Engineer: The target is a bacterial 4-carboxymuconolactone decarboxylase, and the site spans several helices and a short loop.

Target sequence: MSPDDTHADTYEAGLQLRREVLGHAHVERSLGQVTEFSRPIQELVTEYCWGAVWTREGLPRETRSLINLAMLTALNRTHELGVHVRGAINNGVSVQEIQEVLMQTAIYVGVPAALESFRVAERVITEMKAAAAEAAATDEATTASAPGETAATRA

Starting minibinder, 85 residues: SDDDAGLSPAERRANRRLRALVLLARWGLEQEGGVPSPELAAILRVVLEMARNPVLREAFIRRKGETDESFDALYEEFKDALDRA

The two are predicted to dock like this:
Amino acid sequence: MSPDDTHADTYEAGLQLRREVLGHAHVERSLGQVTEFSRPIQELVTEYCWGAVWTREGLPRETRSLINLAMLTALNRTHELGVHVRGAINNGVSVQEIQEVLMQTAIYVGVPAALESFRVAERVITEMKAAAAEAAATDEATTASAPGETAATRA
Amino acid sequence: SDDDAGLSPAERRANRRLRALVLLARWGLEQEGGVPSPELAAILRVVLEMARNPVLREAFIRRKGETDESFDALYEEFKDALDRA
Repeated sequence: MSPDDTHADTYEAGLQLRREVLGHAHVERSLGQVTEFSRPIQELVTEYCWGAVWTREGLPRETRSLINLAMLTALNRTHELGVHVRGAINNGVSVQEIQEVLMQTAIYVGVPAALESFRVAERVITEMKAAAAEAAATDEATTASAPGETAATRA
Repeated sequence: SDDDAGLSPAERRANRRLRALVLLARWGLEQEGGVPSPELAAILRVVLEMARNPVLREAFIRRKGETDESFDALYEEFKDALDRA
């Protein structure tokens, strides 16, 4: 296998994992916003961040999400924080675990940054609950009209 | 990754969705306390339906040290909450 084939495989694994963690709709929107100017950094992010780091076996994806929440709080990156709170829930991180990480940041980053992160996290989780309820109502309507399908097959 | 061994891509997506829905339902029950809102009830109904799928049940149990007993307790808790709605 050539080095060029290895990079292409790493990119594709990264894209798949990025979609799994951050959500397919979010990632497709981000990819749709790529321009000729931004393409090099977007390709680097997909290949290296997602394909080369997130794919490593040394830490579970849940742990990587928690580390990111702490770092993004420290960097005051509230938009990216919201994206990664959503990703954390998708990765199986509990709301209590998110709360605990943000409590830790109150001490090691500072209370004002932690307070802002709490506001963002609560908003995102509330939005996710509302979206899940809407999707559940749609699945019930579709299942009633299409016997033999289950909610699991639509995920 | 060993937790996902033998699952199709669709089954992996469904398992992640199930786990996320369980987390959101638990948080909702803690916040609401009593009779679930229609919103929470809709989530609970989907979770209970997905939990009947043996592939998803097994995948859920295999991950993070869950057991048949802890899953059954979760199932009964959600069922009891939905029955109140």

Analyst: Everything said here about structure and binding is computed, not measured.

Engineer: The first design combines binder substitutions A20S, R45K and K64Y. A20 in helix 1 rests on target I89, R45 in helix 2 forms a salt bridge with target E140, and loop residue K64 has no stable contact. How does this change affinity?

Analyst: Probably leaves it unchanged, so the start remains the current lead. S20 hydrogen-bonds to the backbone of target I89, while K45 only grazes target E140. Gains and losses may cancel.

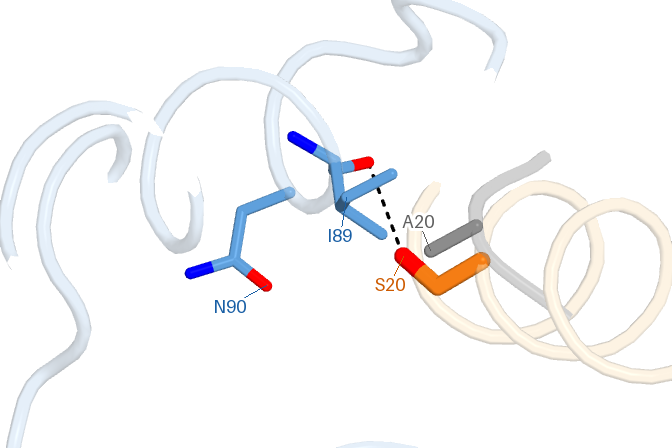
A20S beside target I89 and N90, with the old side chain gray, the new one orange and target residues blue. Throughout, dashed lines are the polar contacts of just the one model drawn; the discussion ignores those that don't recur across predictions.

Engineer: R12A removes a helix 1 arginine with no lasting target contact. Is it predicted to strengthen or weaken binding?

Analyst: Neither; predicted binding stays about the same, and it is not kept. Alanine finds no partner either, suggesting the position contributes little.

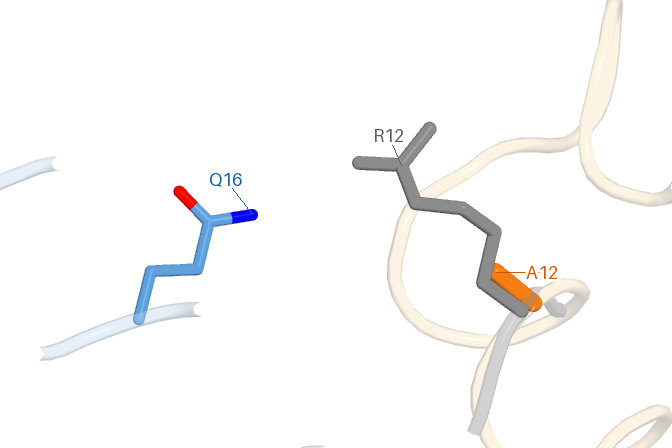
R12A near target Q16.

Engineer: Take S1D, L23G and K79R. L23 in helix 1 lies against target G92 and S94, while terminal S1 and helix 4's K79 lack stable contacts. Is this an improvement on the current lead?

Analyst: No, it is predicted to be roughly equal, so the lead stands. G23 just brushes target V95, D1 nears the like-charged target E62, and R79 stays free. The leucine's bulk seems dispensable.

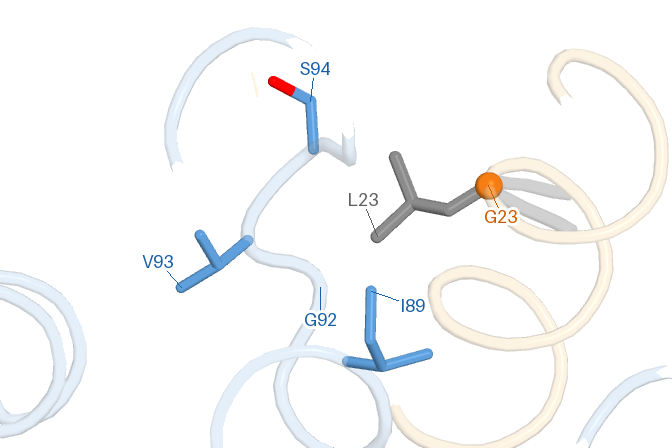
L23G beside target I89, G92, V93 and S94.

Engineer: L23S replaces that same leucine, alongside A14Q and D83N. A14 in helix 1 skims target A152 and A155, and D83 in helix 4 has no regular partner. How does affinity change?

Analyst: It probably rises, and all three enter the current lead. S23 hydrogen-bonds to the backbone of target V93, binder R19 settles against target G92, and Q14 and N83 hold no contact. A small hydroxyl may suit the loop's exposed backbone, though no substitution can be credited alone.

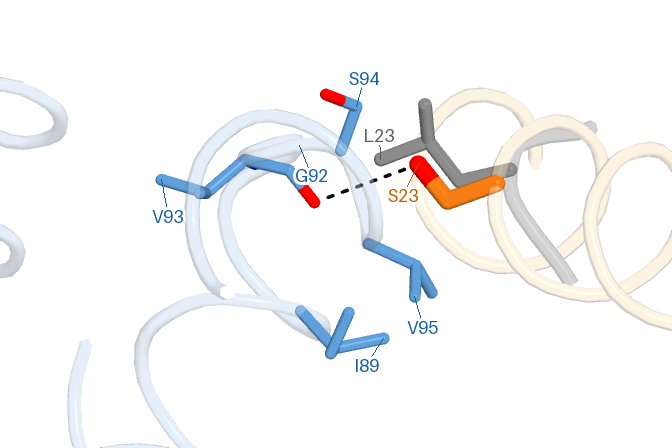
L23S beside target I89 and G92 through V95.

Engineer: V35E changes a binder loop residue with no persistent target contact. Does predicted binding strengthen or weaken?

Analyst: It is predicted to strengthen, so V35E is carried forward. E35 makes no stable contact either. Binder R16 gains a salt bridge with target E20, but the contacts do not directly explain the benefit.

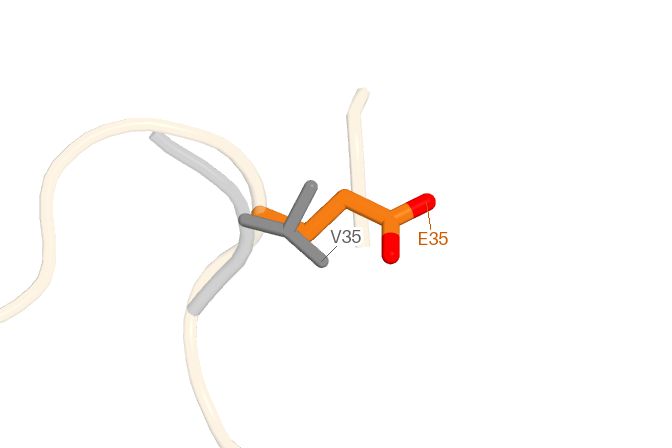
V35E, with no target residue close enough to draw.

Engineer: Binder loop residue R63 forms a salt bridge with target E62 and leans on the like-charged target R61. Is R63L an improvement?

Analyst: No, a predicted step backward, so R63 stays. Leucine engages neither residue, suggesting the salt bridge and packing outweigh the repulsion.

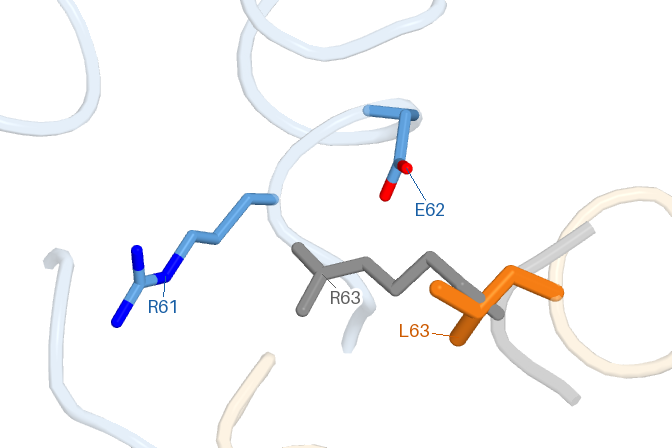
R63L beside target R61 and E62.

Engineer: A42 in binder helix 2 lightly touches target A133, A136, A137 and E140. How does A42E change affinity?

Analyst: Probably lowers it, so alanine stays. E42 rests on target A137. Glutamate may be too large for this close approach between helices, and its charge may be unwelcome near target E140.

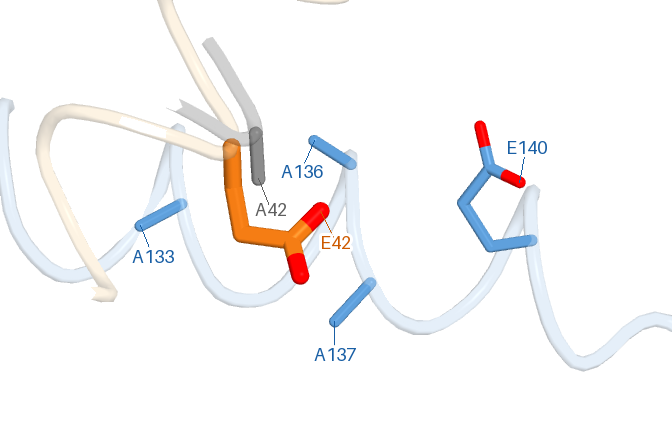
A42E facing target A133, A136, A137 and E140.

Engineer: Consider R17D, A20L and R63E. In helix 1, R17 pairs with target D139 and A20 meets target I89 and N90, while R63 pairs with target E62. Is binding predicted to strengthen or weaken?

Analyst: Predicted to weaken greatly, and the design is dropped. No reliable bound arrangement emerges. Both charge reversals could turn attraction into repulsion, and leucine could crowd target I89, but these effects cannot be separated.

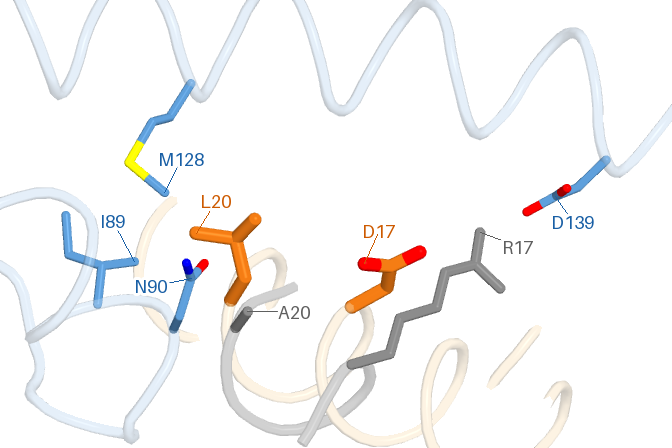
A20L and R17D with target I89, N90, M128 and D139.

Engineer: I43 in binder helix 2 sits against target A132 and A133. Does I43L improve on the current lead?

Analyst: Yes, a predicted improvement, and it joins the lead. L43 touches the same alanines. Binder W27 gains a hydrogen bond to target T126 and binder E39 reaches target A137, although binder R17 loses its salt bridge. Leucine branches farther from the backbone, which may let the helices settle together better.

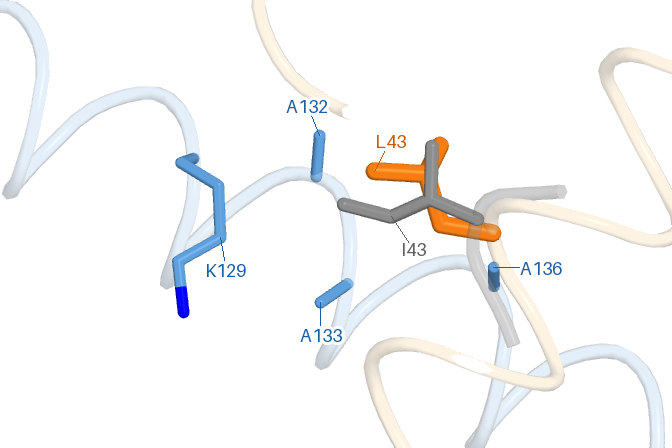
I43L facing target K129, A132, A133 and A136.

Engineer: Now W27Y, A42E and L43K. Besides that hydrogen bond, W27 in helix 1 contacts target V95, E122, I125 and K129. A42 meets target A136, A137 and E140, and L43 its two alanines. How does affinity change?

Analyst: It probably falls sharply, so none is kept. The binder shifts. Y27 lacks the contacts with target E122 and T126, E42 meets target A133, and K43 hydrogen-bonds to the target backbone at M128, K129 and A131. A smaller ring and new charges against an alanine-rich surface may all contribute.

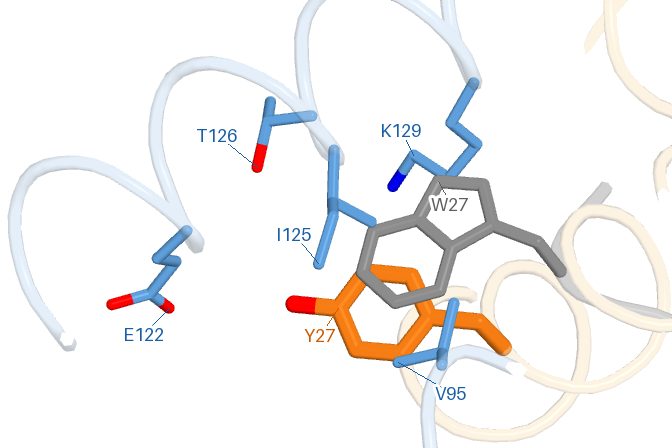
W27Y among target V95, E122, I125, T126 and K129.

Engineer: W27K alone replaces that tryptophan, which spans target V95 and the helix around I125. Does it strengthen or weaken binding?

Analyst: It is predicted to weaken it severely, so W27 stays. The binder has no dependable placement. A flexible, charged chain presumably cannot replace the broad indole ring on this partly hydrophobic patch.

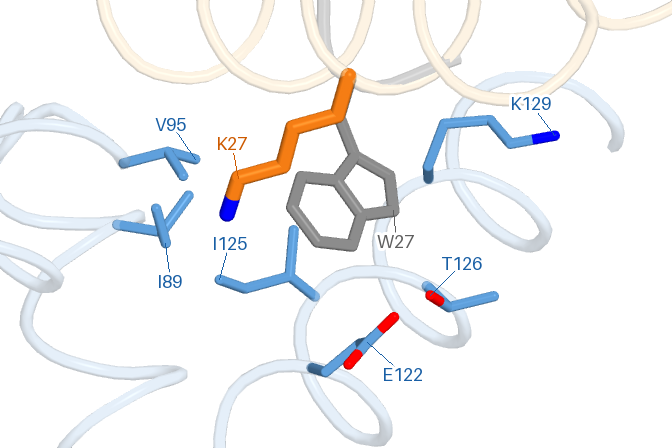
W27K, overlaid on the earlier design's pose, with target I89, V95, E122, I125, T126 and K129.

Engineer: R19 in binder helix 1 pairs with target E62 and touches target G92. Is R19M an improvement?

Analyst: No, roughly equal in the predictions, and the lead is unchanged. Methionine keeps the G92 contact without the salt bridge, so that charge pair seems to add little.

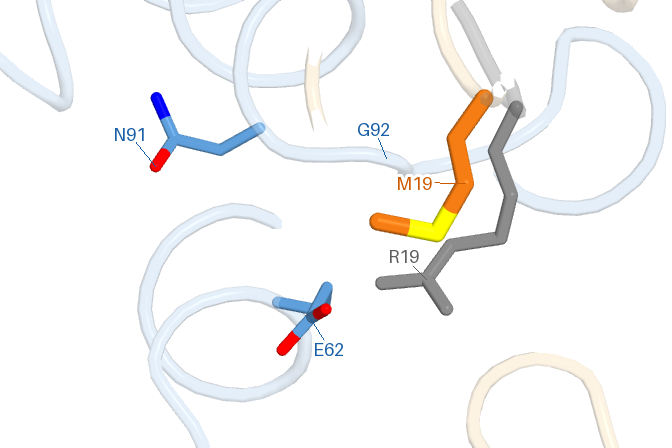
R19M near target E62, N91 and G92.

Engineer: Another design combines L24A, W27Y and P38E. L24 in helix 1 nestles against target I89, M128 and K129, W27 covers the neighboring patch, and P38 in helix 2 has no stable contact. What happens to affinity?

Analyst: It probably drops steeply, and the design is set aside. Its binding position is uncertain. Shrinking two adjacent hydrophobic side chains may hollow out the interface, though neither effect is isolated.

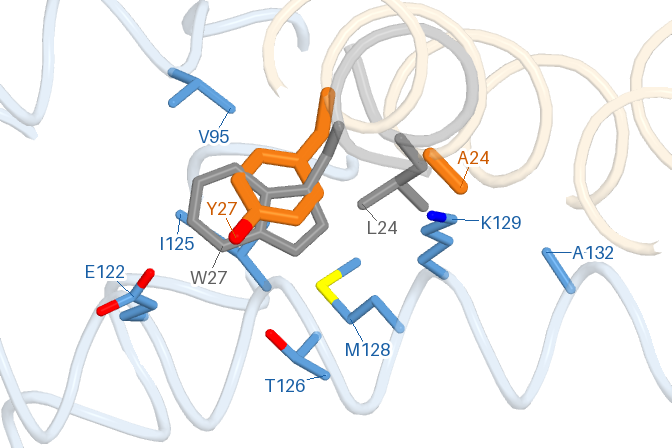
W27Y and L24A with target V95, I125, M128, K129 and their neighbors.

Engineer: E76R reverses a charge in binder helix 4, at a position without lasting target contact. Is predicted binding stronger or weaker?

Analyst: Neither; predicted binding is about the same, so E76 stays. Arginine also finds no partner, probably because it lies away from the site.

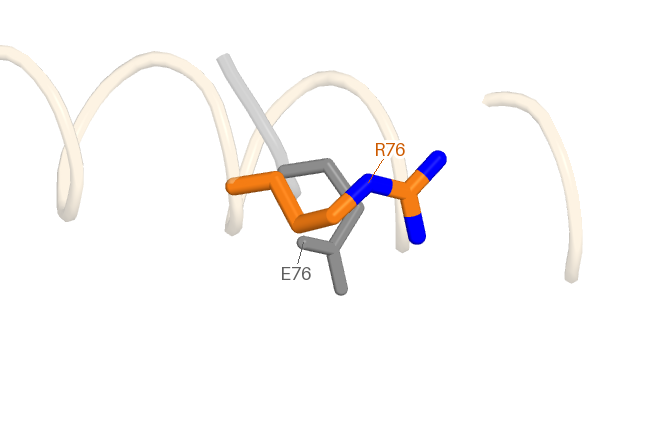
E76R, with no target residue near enough to show.

Engineer: A42L enlarges the binder alanine facing target A136, A137 and E140. Does it improve on the current lead?

Analyst: No, it is predicted to be a large step backward and is discarded. Of those partners, L42 keeps only A137, and binder W27 loses its hydrogen bond. Since both glutamate and leucine fare worse, size is the likely problem.

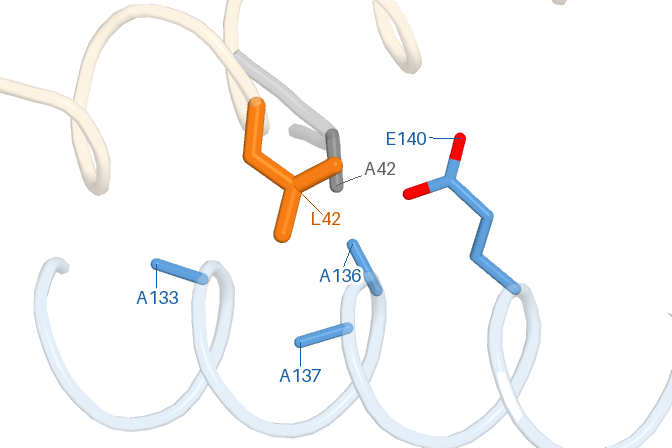
A42L facing target A133, A136, A137 and E140.

Engineer: Take W27H, E39H and L43F. W27 covers the patch around target I125, E39 in helix 2 touches target A133 and A137 near the like-charged E134, and L43 meets target A132 and A133. How does affinity change?

Analyst: It probably falls a long way, so the lead holds. No trustworthy complex is predicted. Histidine may cover too little surface and phenylalanine may need too much room, but each substitution's share is unknown.

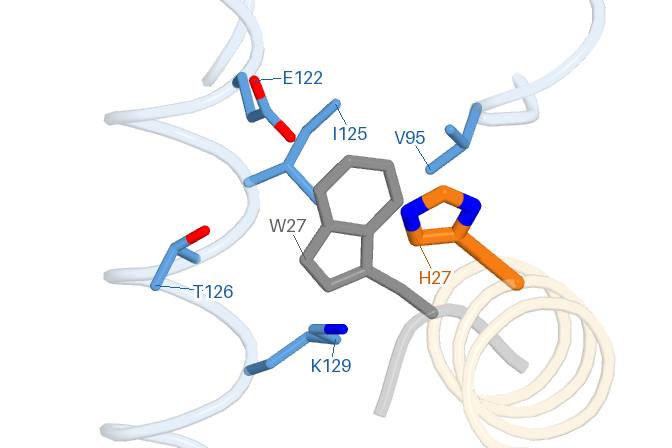
W27H among target V95, E122, I125, T126 and K129.

Engineer: G28 in binder helix 1 just grazes target K129. Is G28Q predicted to strengthen or weaken binding?

Analyst: Predicted to weaken it greatly, so glycine stays. Q28 still only grazes K129, but the binder shifts, with W27 losing target E122 and R19 losing target E62. There may be no room for a long side chain in the original arrangement.

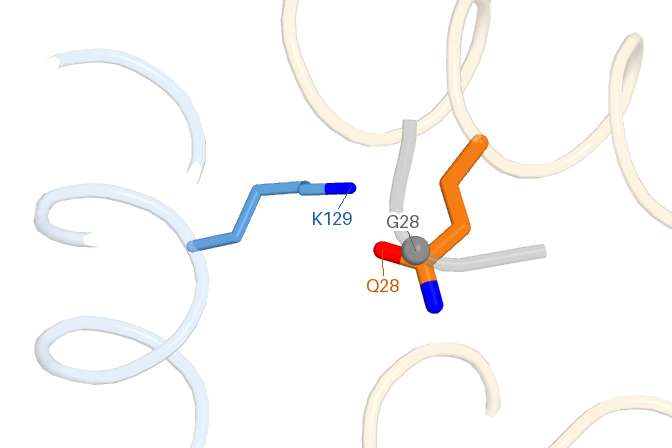
G28Q beside target K129.

Engineer: Which design is best overall?

Analyst: The one carrying A14Q, L23S, V35E, I43L and D83N. It is predicted to bind far better than the start, with a confidently modelled interface.

Final sequence: SDDDAGLSPAERRQNRRLRALVSLARWGLEQEGGEPSPELAALLRVVLEMARNPVLREAFIRRKGETDESFDALYEEFKDALNRA

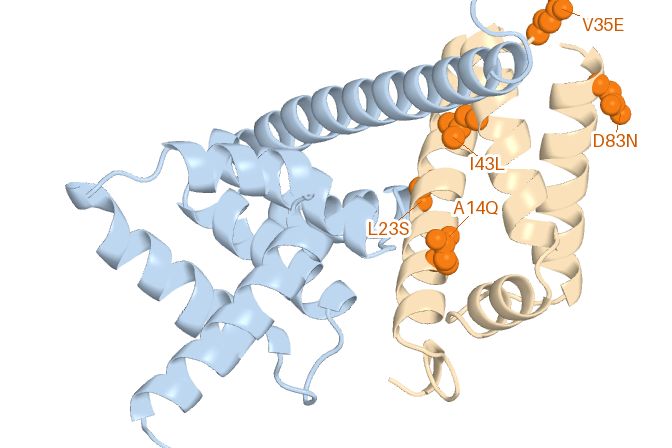
The final complex, with the target pale blue, the binder pale orange and side chains that differ from the start as orange spheres.

Engineer: What does this target want from a binder?

Analyst: The predictions favor a hydrophobic center on binder helix 1, with A20 and L24 against target I89, and W27 spanning target V95 and I125 while hydrogen-bonding to T126. Facing the target's alanine-rich helix, they favor leucine at binder position 43 and a small alanine at 42. Around the edge, binder R63 appears valuable opposite target E62, while binder R16, E32 and R45 pair with target E20, K129 and E140 respectively.

They argue against enlarging binder G28 or A42, replacing W27 with a smaller or charged residue, and removing the positive charge at 63.